Designing a minibinder against the heme response regulator HssR

The binder covers a mostly helical surface on HssR from Spirochaetota, spanning two regions far apart in sequence. Both mix hydrophobic side chains with polar and charged ones.

Target sequence: MRQYSILIIENDLYLRQTIINSLSKDNFILHEAASGRDGYTILGNTVVDLIILDLHLGDMDGSIILKSLRDQFIRTPVIIISTADSIQSKIENFTIGCDDYLTKPFYFEELIIRVKKLLKTNENLINNKNNTLDEIIEVGEFKFDFLRYKVDKNGKNIELNSKLFNLFFYLVKNKNTLLTREQIYQNIWSNENHINDNTLSVHIHMLRNLIEDDPKNPRYIKTIKSEGIIFSCNE

Starting design, 80 residues: SNFLVYAALFKIATILEEAGHELTDEDVDKIFDFIKDNKDDKENLDKIADELVELIKEFVPDLSDESAEQIREAYKFFMQ

Here is the predicted structure of the unmutated complex.
Amino acid sequence: MRQYSILIIENDLYLRQTIINSLSKDNFILHEAASGRDGYTILGNTVVDLIILDLHLGDMDGSIILKSLRDQFIRTPVIIISTADSIQSKIENFTIGCDDYLTKPFYFEELIIRVKKLLKTNENLINNKNNTLDEIIEVGEFKFDFLRYKVDKNGKNIELNSKLFNLFFYLVKNKNTLLTREQIYQNIWSNENHINDNTLSVHIHMLRNLIEDDPKNPRYIKTIKSEGIIFSCNE
Amino acid sequence: SNFLVYAALFKIATILEEAGHELTDEDVDKIFDFIKDNKDDKENLDKIADELVELIKEFVPDLSDESAEQIREAYKFFMQ
Repeated sequence: MRQYSILIIENDLYLRQTIINSLSKDNFILHEAASGRDGYTILGNTVVDLIILDLHLGDMDGSIILKSLRDQFIRTPVIIISTADSIQSKIENFTIGCDDYLTKPFYFEELIIRVKKLLKTNENLINNKNNTLDEIIEVGEFKFDFLRYKVDKNGKNIELNSKLFNLFFYLVKNKNTLLTREQIYQNIWSNENHINDNTLSVHIHMLRNLIEDDPKNPRYIKTIKSEGIIFSCNE
Repeated sequence: SNFLVYAALFKIATILEEAGHELTDEDVDKIFDFIKDNKDDKENLDKIADELVELIKEFVPDLSDESAEQIREAYKFFMQ
């Protein structure tokens, strides 16, 4: 039976302990952070299944942590808790990519229900993808399971989040064809209204570090200076 | 884990984009390697941030004082 891990990032000692106590009635692994910096440290060393995140952490705005996760395509569910009840704050954080927003004061039973709903929804999305024979694609030494967002290189799994998987698959689907940065952005980030060539360059760096034998001398993912990106597979 | 290294790298990449500077693959590699190699030194943050700006000036020689300050503050923010 899968045991979910939850990270609570909240600087108020009483509130943080009350949230932990409320969640302790369920079979969760609970991690706590009393500051944004402690939150970053845990996220750098630990994979968690859901994050409860206060916007007002004292040392930083909690939305910065949310943005850092989403910039790296980490889709871990995030519930924002905040005293800010303005429609603008809610729109901003949903635009960055939070999954729920709960205004203080709130009932702890409501928080628990929202946590369980998000964990169940994520589990259902993972479990409901076994219905077609055409989800497996092989290109060179890579084997793609599109339904499960899994890639193997020579039979060994490569850990990719869903957006990095989609980026990699888009490049592979267009193998030996030059793709402009604009084409890649429009196909991968079409719903984000954010066009940033340097951000794409960082994502390509991430992808090379995951899939290339030597990321600094890539065999597959090549940049054609001033023109774009090509996935090169000549065998 | 490279979570904080990439958080800093994404911010720096955005600062440079907004200042009109496009990064090459080699530029991204250099910035990443610098941050990763220095990430555990919490006692020399100001010095390391200054050294990062000097590294970036090697391929962005017209880097403004404003962008340089934003880069120093981004490094210190994520790596403190």

All structures and outcomes here are computed, with no lab measurement behind them. Each variant is made from, and compared with, the best design so far, called the template. Mutations are always in the binder, and the residues they contact belong to the target.

1. F3I with A13R, both in helix 1, is a far poorer predicted binder. In the template, F3 nestles among the target's Y40, L43, G44, S68, L69, Q72 and I74, while A13 lies against N198. Isoleucine may underfill the first site and arginine may crowd the second, but the variant cannot be placed reliably enough to tell.

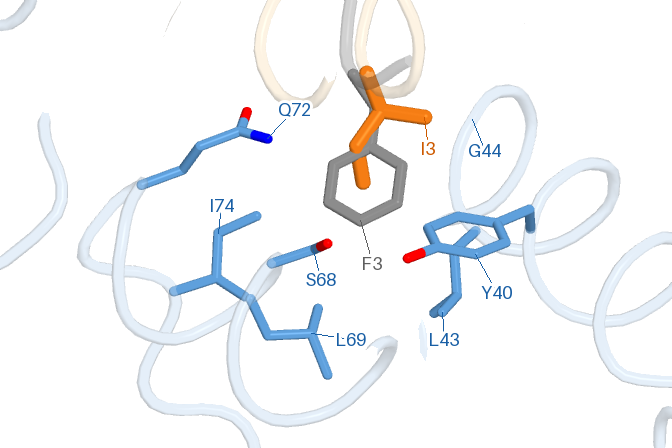
F3I laid onto the earlier design's pose near Y40, L43, L69 and I74, with the old side chain gray, the new one orange and target residues blue. Here and below, any dashes link polar atoms that lie close in one sampled model; the discussion ignores those that don't recur across predictions.

2. Combining F10L and E17Y in helix 1 with K42F in a loop gives a better predicted binder. L10 keeps the contacts with D71, T199, V202 and M206 but leaves Q72 and H203. Y17 gives up the glutamate's hydrogen bonds and rests on N196 and N198, removing a negative charge near the target's D197. F42 makes no lasting contact. Relief of repulsion is plausible, though no mutation is isolated. This becomes the template.

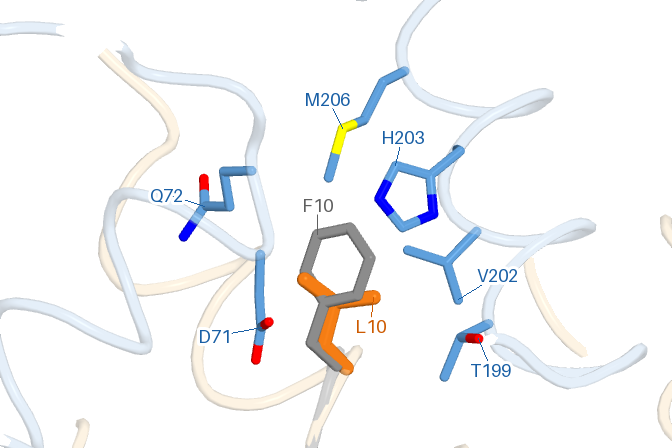
F10L with target residues D71, Q72, T199, V202, H203 and M206.

3. L16Y (helix 1), E22M (loop) and D29E (helix 2) make a poorer predicted binder. Position 16 only grazes N198 either way, and M22 replaces a like-charge approach to D197 with packing. The longer E29 forms a salt bridge with K216 but loses the aspartate's hydrogen bond to H205. That trade may be unfavorable, although the other mutations could contribute.

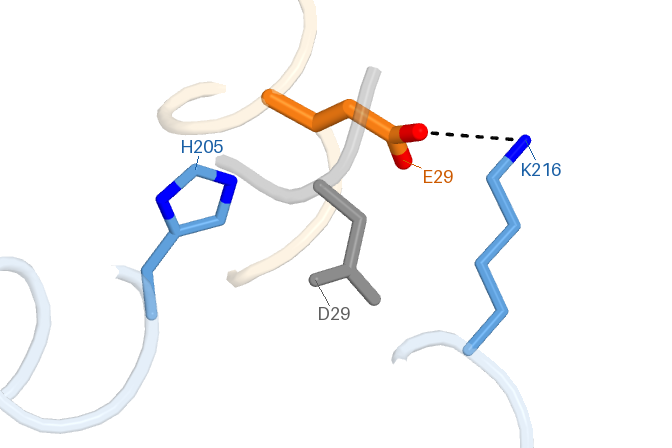
D29E with the target's H205 and K216.

4. With Y6G in helix 1 and D33S in helix 2, the design is a poorer predicted binder. Y6 lies against Q72, V202, H205 and M206 and hydrogen bonds to H205 and N209. Glycine keeps almost none of this and tends to destabilize helices. S33 loses the salt bridge to K216, and the binder's D25 and D29 each lose a hydrogen bond, so the cost is probably spread out.

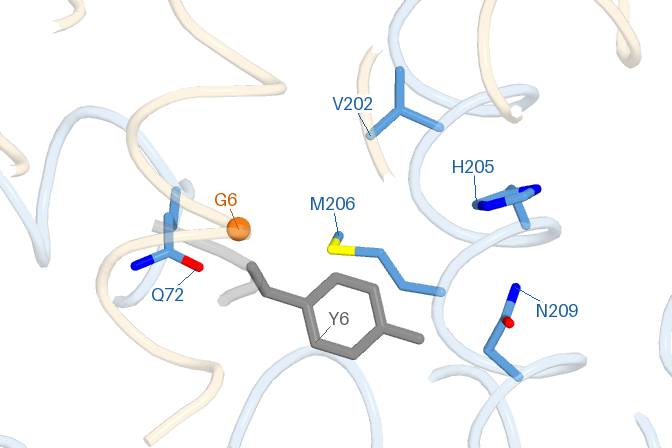
Y6G with target residues Q72, V202, H205, M206 and N209.

5. F32A in helix 2 plus F77V in helix 4 leaves predicted binding about the same. A32 still reaches H205, while V77 drops the contacts with M60 and I64. Neither ring seems essential, even though the binder's Y6 also loses its contact with V202 and its hydrogen bond to H205. The template stays.

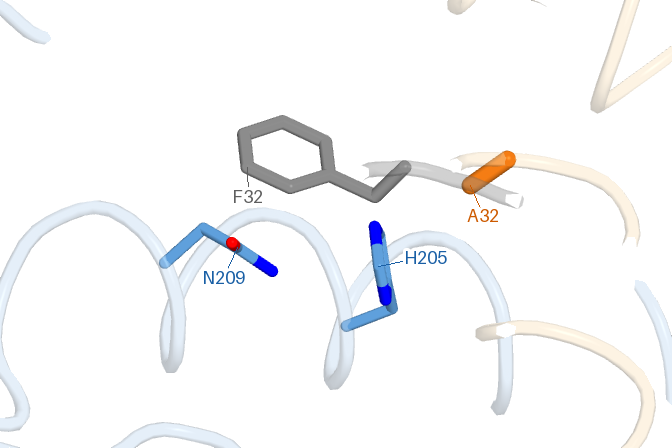
F32A with the target's H205 and N209.

6. Y6A and D25N, in helices 1 and 2, yield a much poorer predicted binder. No dependable pose emerges. Alanine removes the ring that lies over V202, H205 and M206. In the template, D25 hydrogen bonds to T223 and pairs with R208, a salt bridge that neutral asparagine cannot make. Since the variant with glycine at position 6 suffers less, losing this charge may matter too.

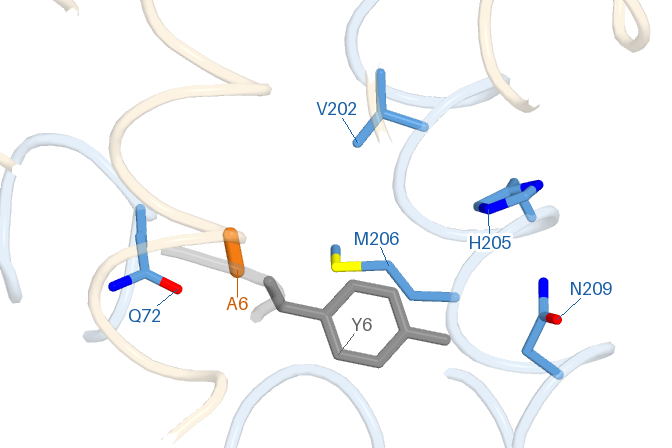
Y6A with target residues Q72, V202, H205, M206 and N209.

7. The variant with L9I in helix 1 and D29Y in helix 2 is a poorer predicted binder. I9 still touches V202, though its branched side chain suits a helix less well. Y29 spreads over H205, P215 and K216 and bonds to the P215 backbone. As in variant 3, the hydrogen bond to H205 disappears, hinting that new contacts do not make up for the aspartate.

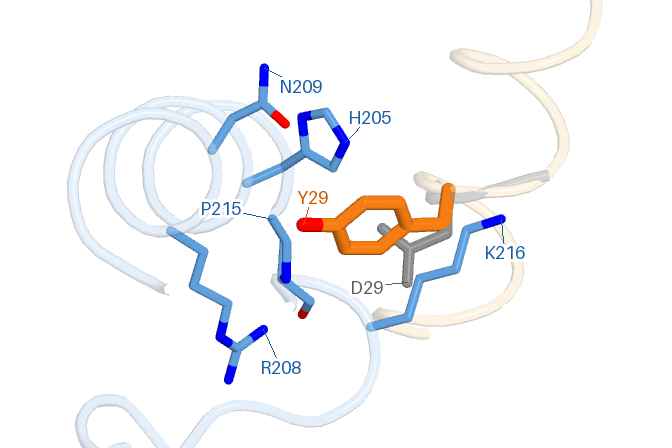
D29Y with target residues H205, R208, N209, P215 and K216.

8. Y17F (helix 1) with E73A (helix 4) is neither a better nor a poorer predicted binder to any clear degree. F17 keeps N196 and N198 and adds I195, while position 73 stays off the interface. The tyrosine hydroxyl appears dispensable. The template is unchanged.

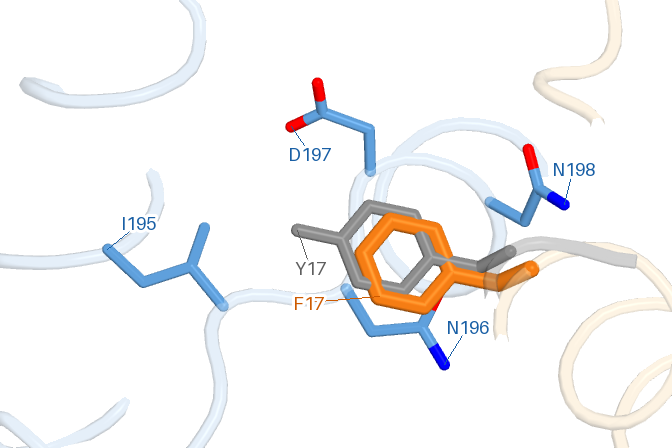
Y17F with target residues I195, N196, D197 and N198.

9. L4A in helix 1 and E22T in a loop produce a better predicted binder. A4 still touches Y40, and the binder's N-terminal end gains contacts: S1 bonds to the Y40 backbone and meets T41, and A7 meets S68. The smaller side chain may let the helix settle closer. T22 just brushes N198 and removes another acid from beside D197. Either could help, and both join the template.

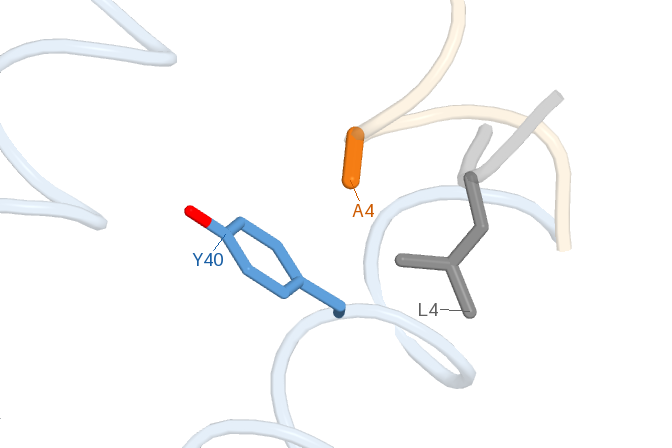
L4A with the target's Y40.

10. A13V in helix 1, with the loop mutations F42I and Q80Y, is a far poorer predicted binder. Its placement is too uncertain to read contacts from. In the current template, F42 rests on R37, Q80 on I64, and A13 on N198, which also hydrogen bonds to the A13 backbone. Valine's branching could disrupt that close approach, but the other mutations remain suspects.

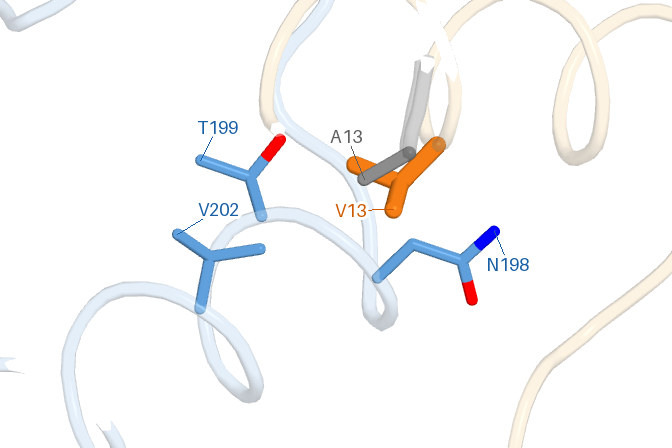
A13V with target residues N198, T199 and V202.

11. K11E, A13S and T14D, all in helix 1, give a much poorer predicted binder. E11 gains a contact with I87, S13 keeps its hold on N198, and D14 hydrogen bonds to N196 and T199. Meanwhile, the contacts that S1 and A7 gained in variant 9 vanish. Burying polar groups may be costly here, but the local contacts do not explain so large a drop.

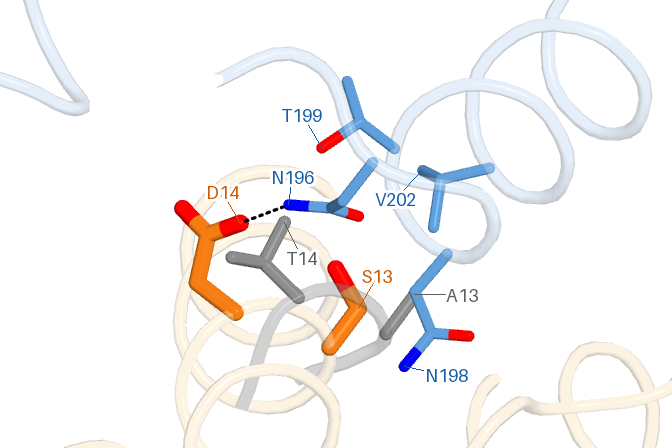
A13S and T14D with target residues N196, N198, T199 and V202.

12. Introducing F3W and Y6W in helix 1 and L23K in a loop makes a far poorer predicted binder. There is no trustworthy pose. Tryptophan may be too bulky for F3's pocket around L43, L69 and I74, and it lacks the hydroxyl that Y6 offers H205 and N209. Lysine also puts a charge where L23 lies against N198.

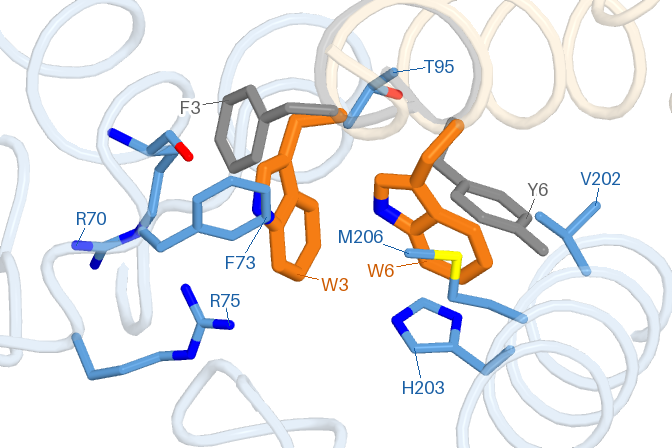
F3W and Y6W with target residues R70, F73, R75, T95, V202, H203 and M206.

13. S1A at the N-terminus, F32L in helix 2 and F78Y in helix 4 add up to a far poorer predicted binder. A1 loses the hydrogen bond to Y40, and L32 only skims H205 and N209. Y78 gains a hydrogen bond to D71 but leaves K67. The binder's Y6 comes away from both V202 and H205, suggesting a shifted interface. Since alanine is tolerated at position 32, losing that ring is an unlikely explanation.

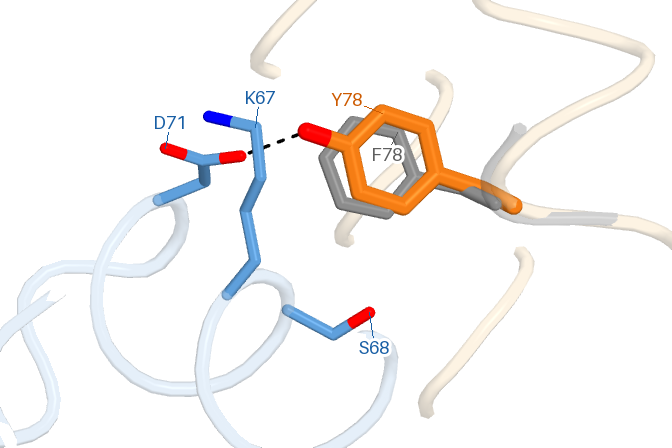
F78Y with target residues K67, S68 and D71.

14. A13P (helix 1) with F77Y (helix 4) is a much poorer predicted binder. P13 keeps N198 and adds V202, Y77 keeps I64 but loses K67, and Y6 again parts from V202 and H205. Proline lacks the backbone NH a helix needs, so distortion is likely. With arginine, valine and serine also appearing in large losses, position 13 seems to want a small, nonpolar, helix-friendly residue.

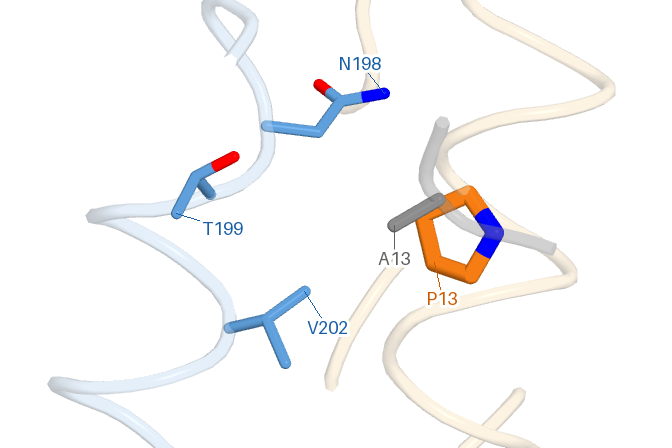
A13P with target residues N198, T199 and V202.

15. The loop mutations L23F and F42M result in a poorer predicted binder. F23 keeps its backbone hydrogen bond and packing with N198 and also reaches V202, while M42 still touches R37. The binder's S1 loses T41, but A13 and V28 each gain a neighbor. These contacts offer no clear reason for the decline.

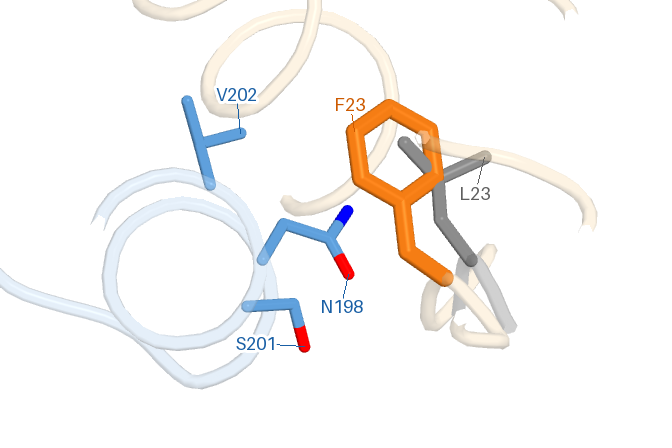
L23F with target residues N198, S201 and V202.

16. Pairing F32M in helix 2 with F78Y in helix 4 gives a poorer predicted binder. M32 touches H205 and N209, and Y78 keeps K67 and S68 while bonding to D71. Yet Y6 leaves V202 and H205, as in variant 13. The new hydrogen bond may come with a shift in the pose, though both variants also change position 32.

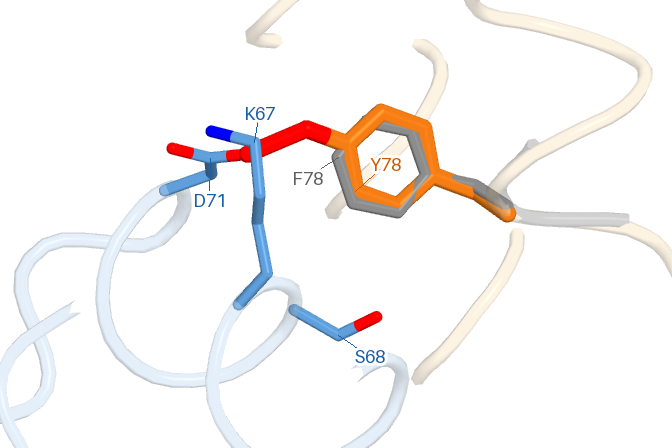
F78Y with target residues K67, S68 and D71.

17. L10F and Y17E in helix 1, with F42K in a loop, make a far poorer predicted binder. They undo variant 2. F10 adds a contact with D71, E17 regains hydrogen bonds to N198, and K42 loses R37, where a positive charge would be unwelcome. The binder's S1 and A4 both let go of Y40. This supports the three earlier mutations as a set, without separating them.

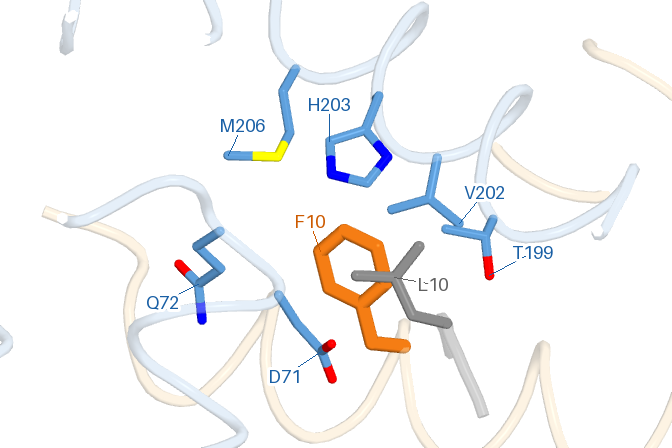
L10F with target residues D71, Q72, T199, V202, H203 and M206.

The best design is variant 9, carrying L4A, F10L, E17Y, E22T and K42F. It is a far better predicted binder than the start, and its interface is modelled with confidence.

Final sequence: SNFAVYAALLKIATILYEAGHTLTDEDVDKIFDFIKDNKDDFENLDKIADELVELIKEFVPDLSDESAEQIREAYKFFMQ

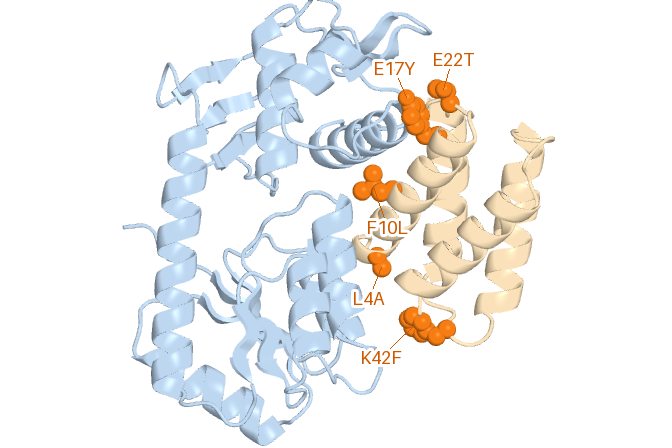
The whole final complex, with the target pale blue, the binder pale orange and side chains that differ from the start as orange spheres.

So what does this target want? Mutations came in groups, so single-position advice is inferred. The predictions favor binder helix 1 as the main anchor: phenylalanine at 3 in the pocket formed by the target's Y40, L43, L69 and I74, tyrosine at 6 over H205 and M206, and leucine at 10 against V202 and M206. They favor alanine at 4 beside Y40 and at 13 against N198. Near the target's D197, they favor uncharged residues, with an aromatic at 17 and threonine at 22.

On helix 2, the predictions favor aspartates at 25, 29 and 33, facing R208, H205 and K216 respectively. Serine at 1, leucine at 23 and phenylalanine at 42 and 78 are worth keeping, while 32 and 77 tolerate smaller side chains. Avoid resizing the rings at 3 and 6, replacing A13, or adding acids near D197. Be wary of larger side chains that merely add contacts, since several such variants are poorer predicted binders.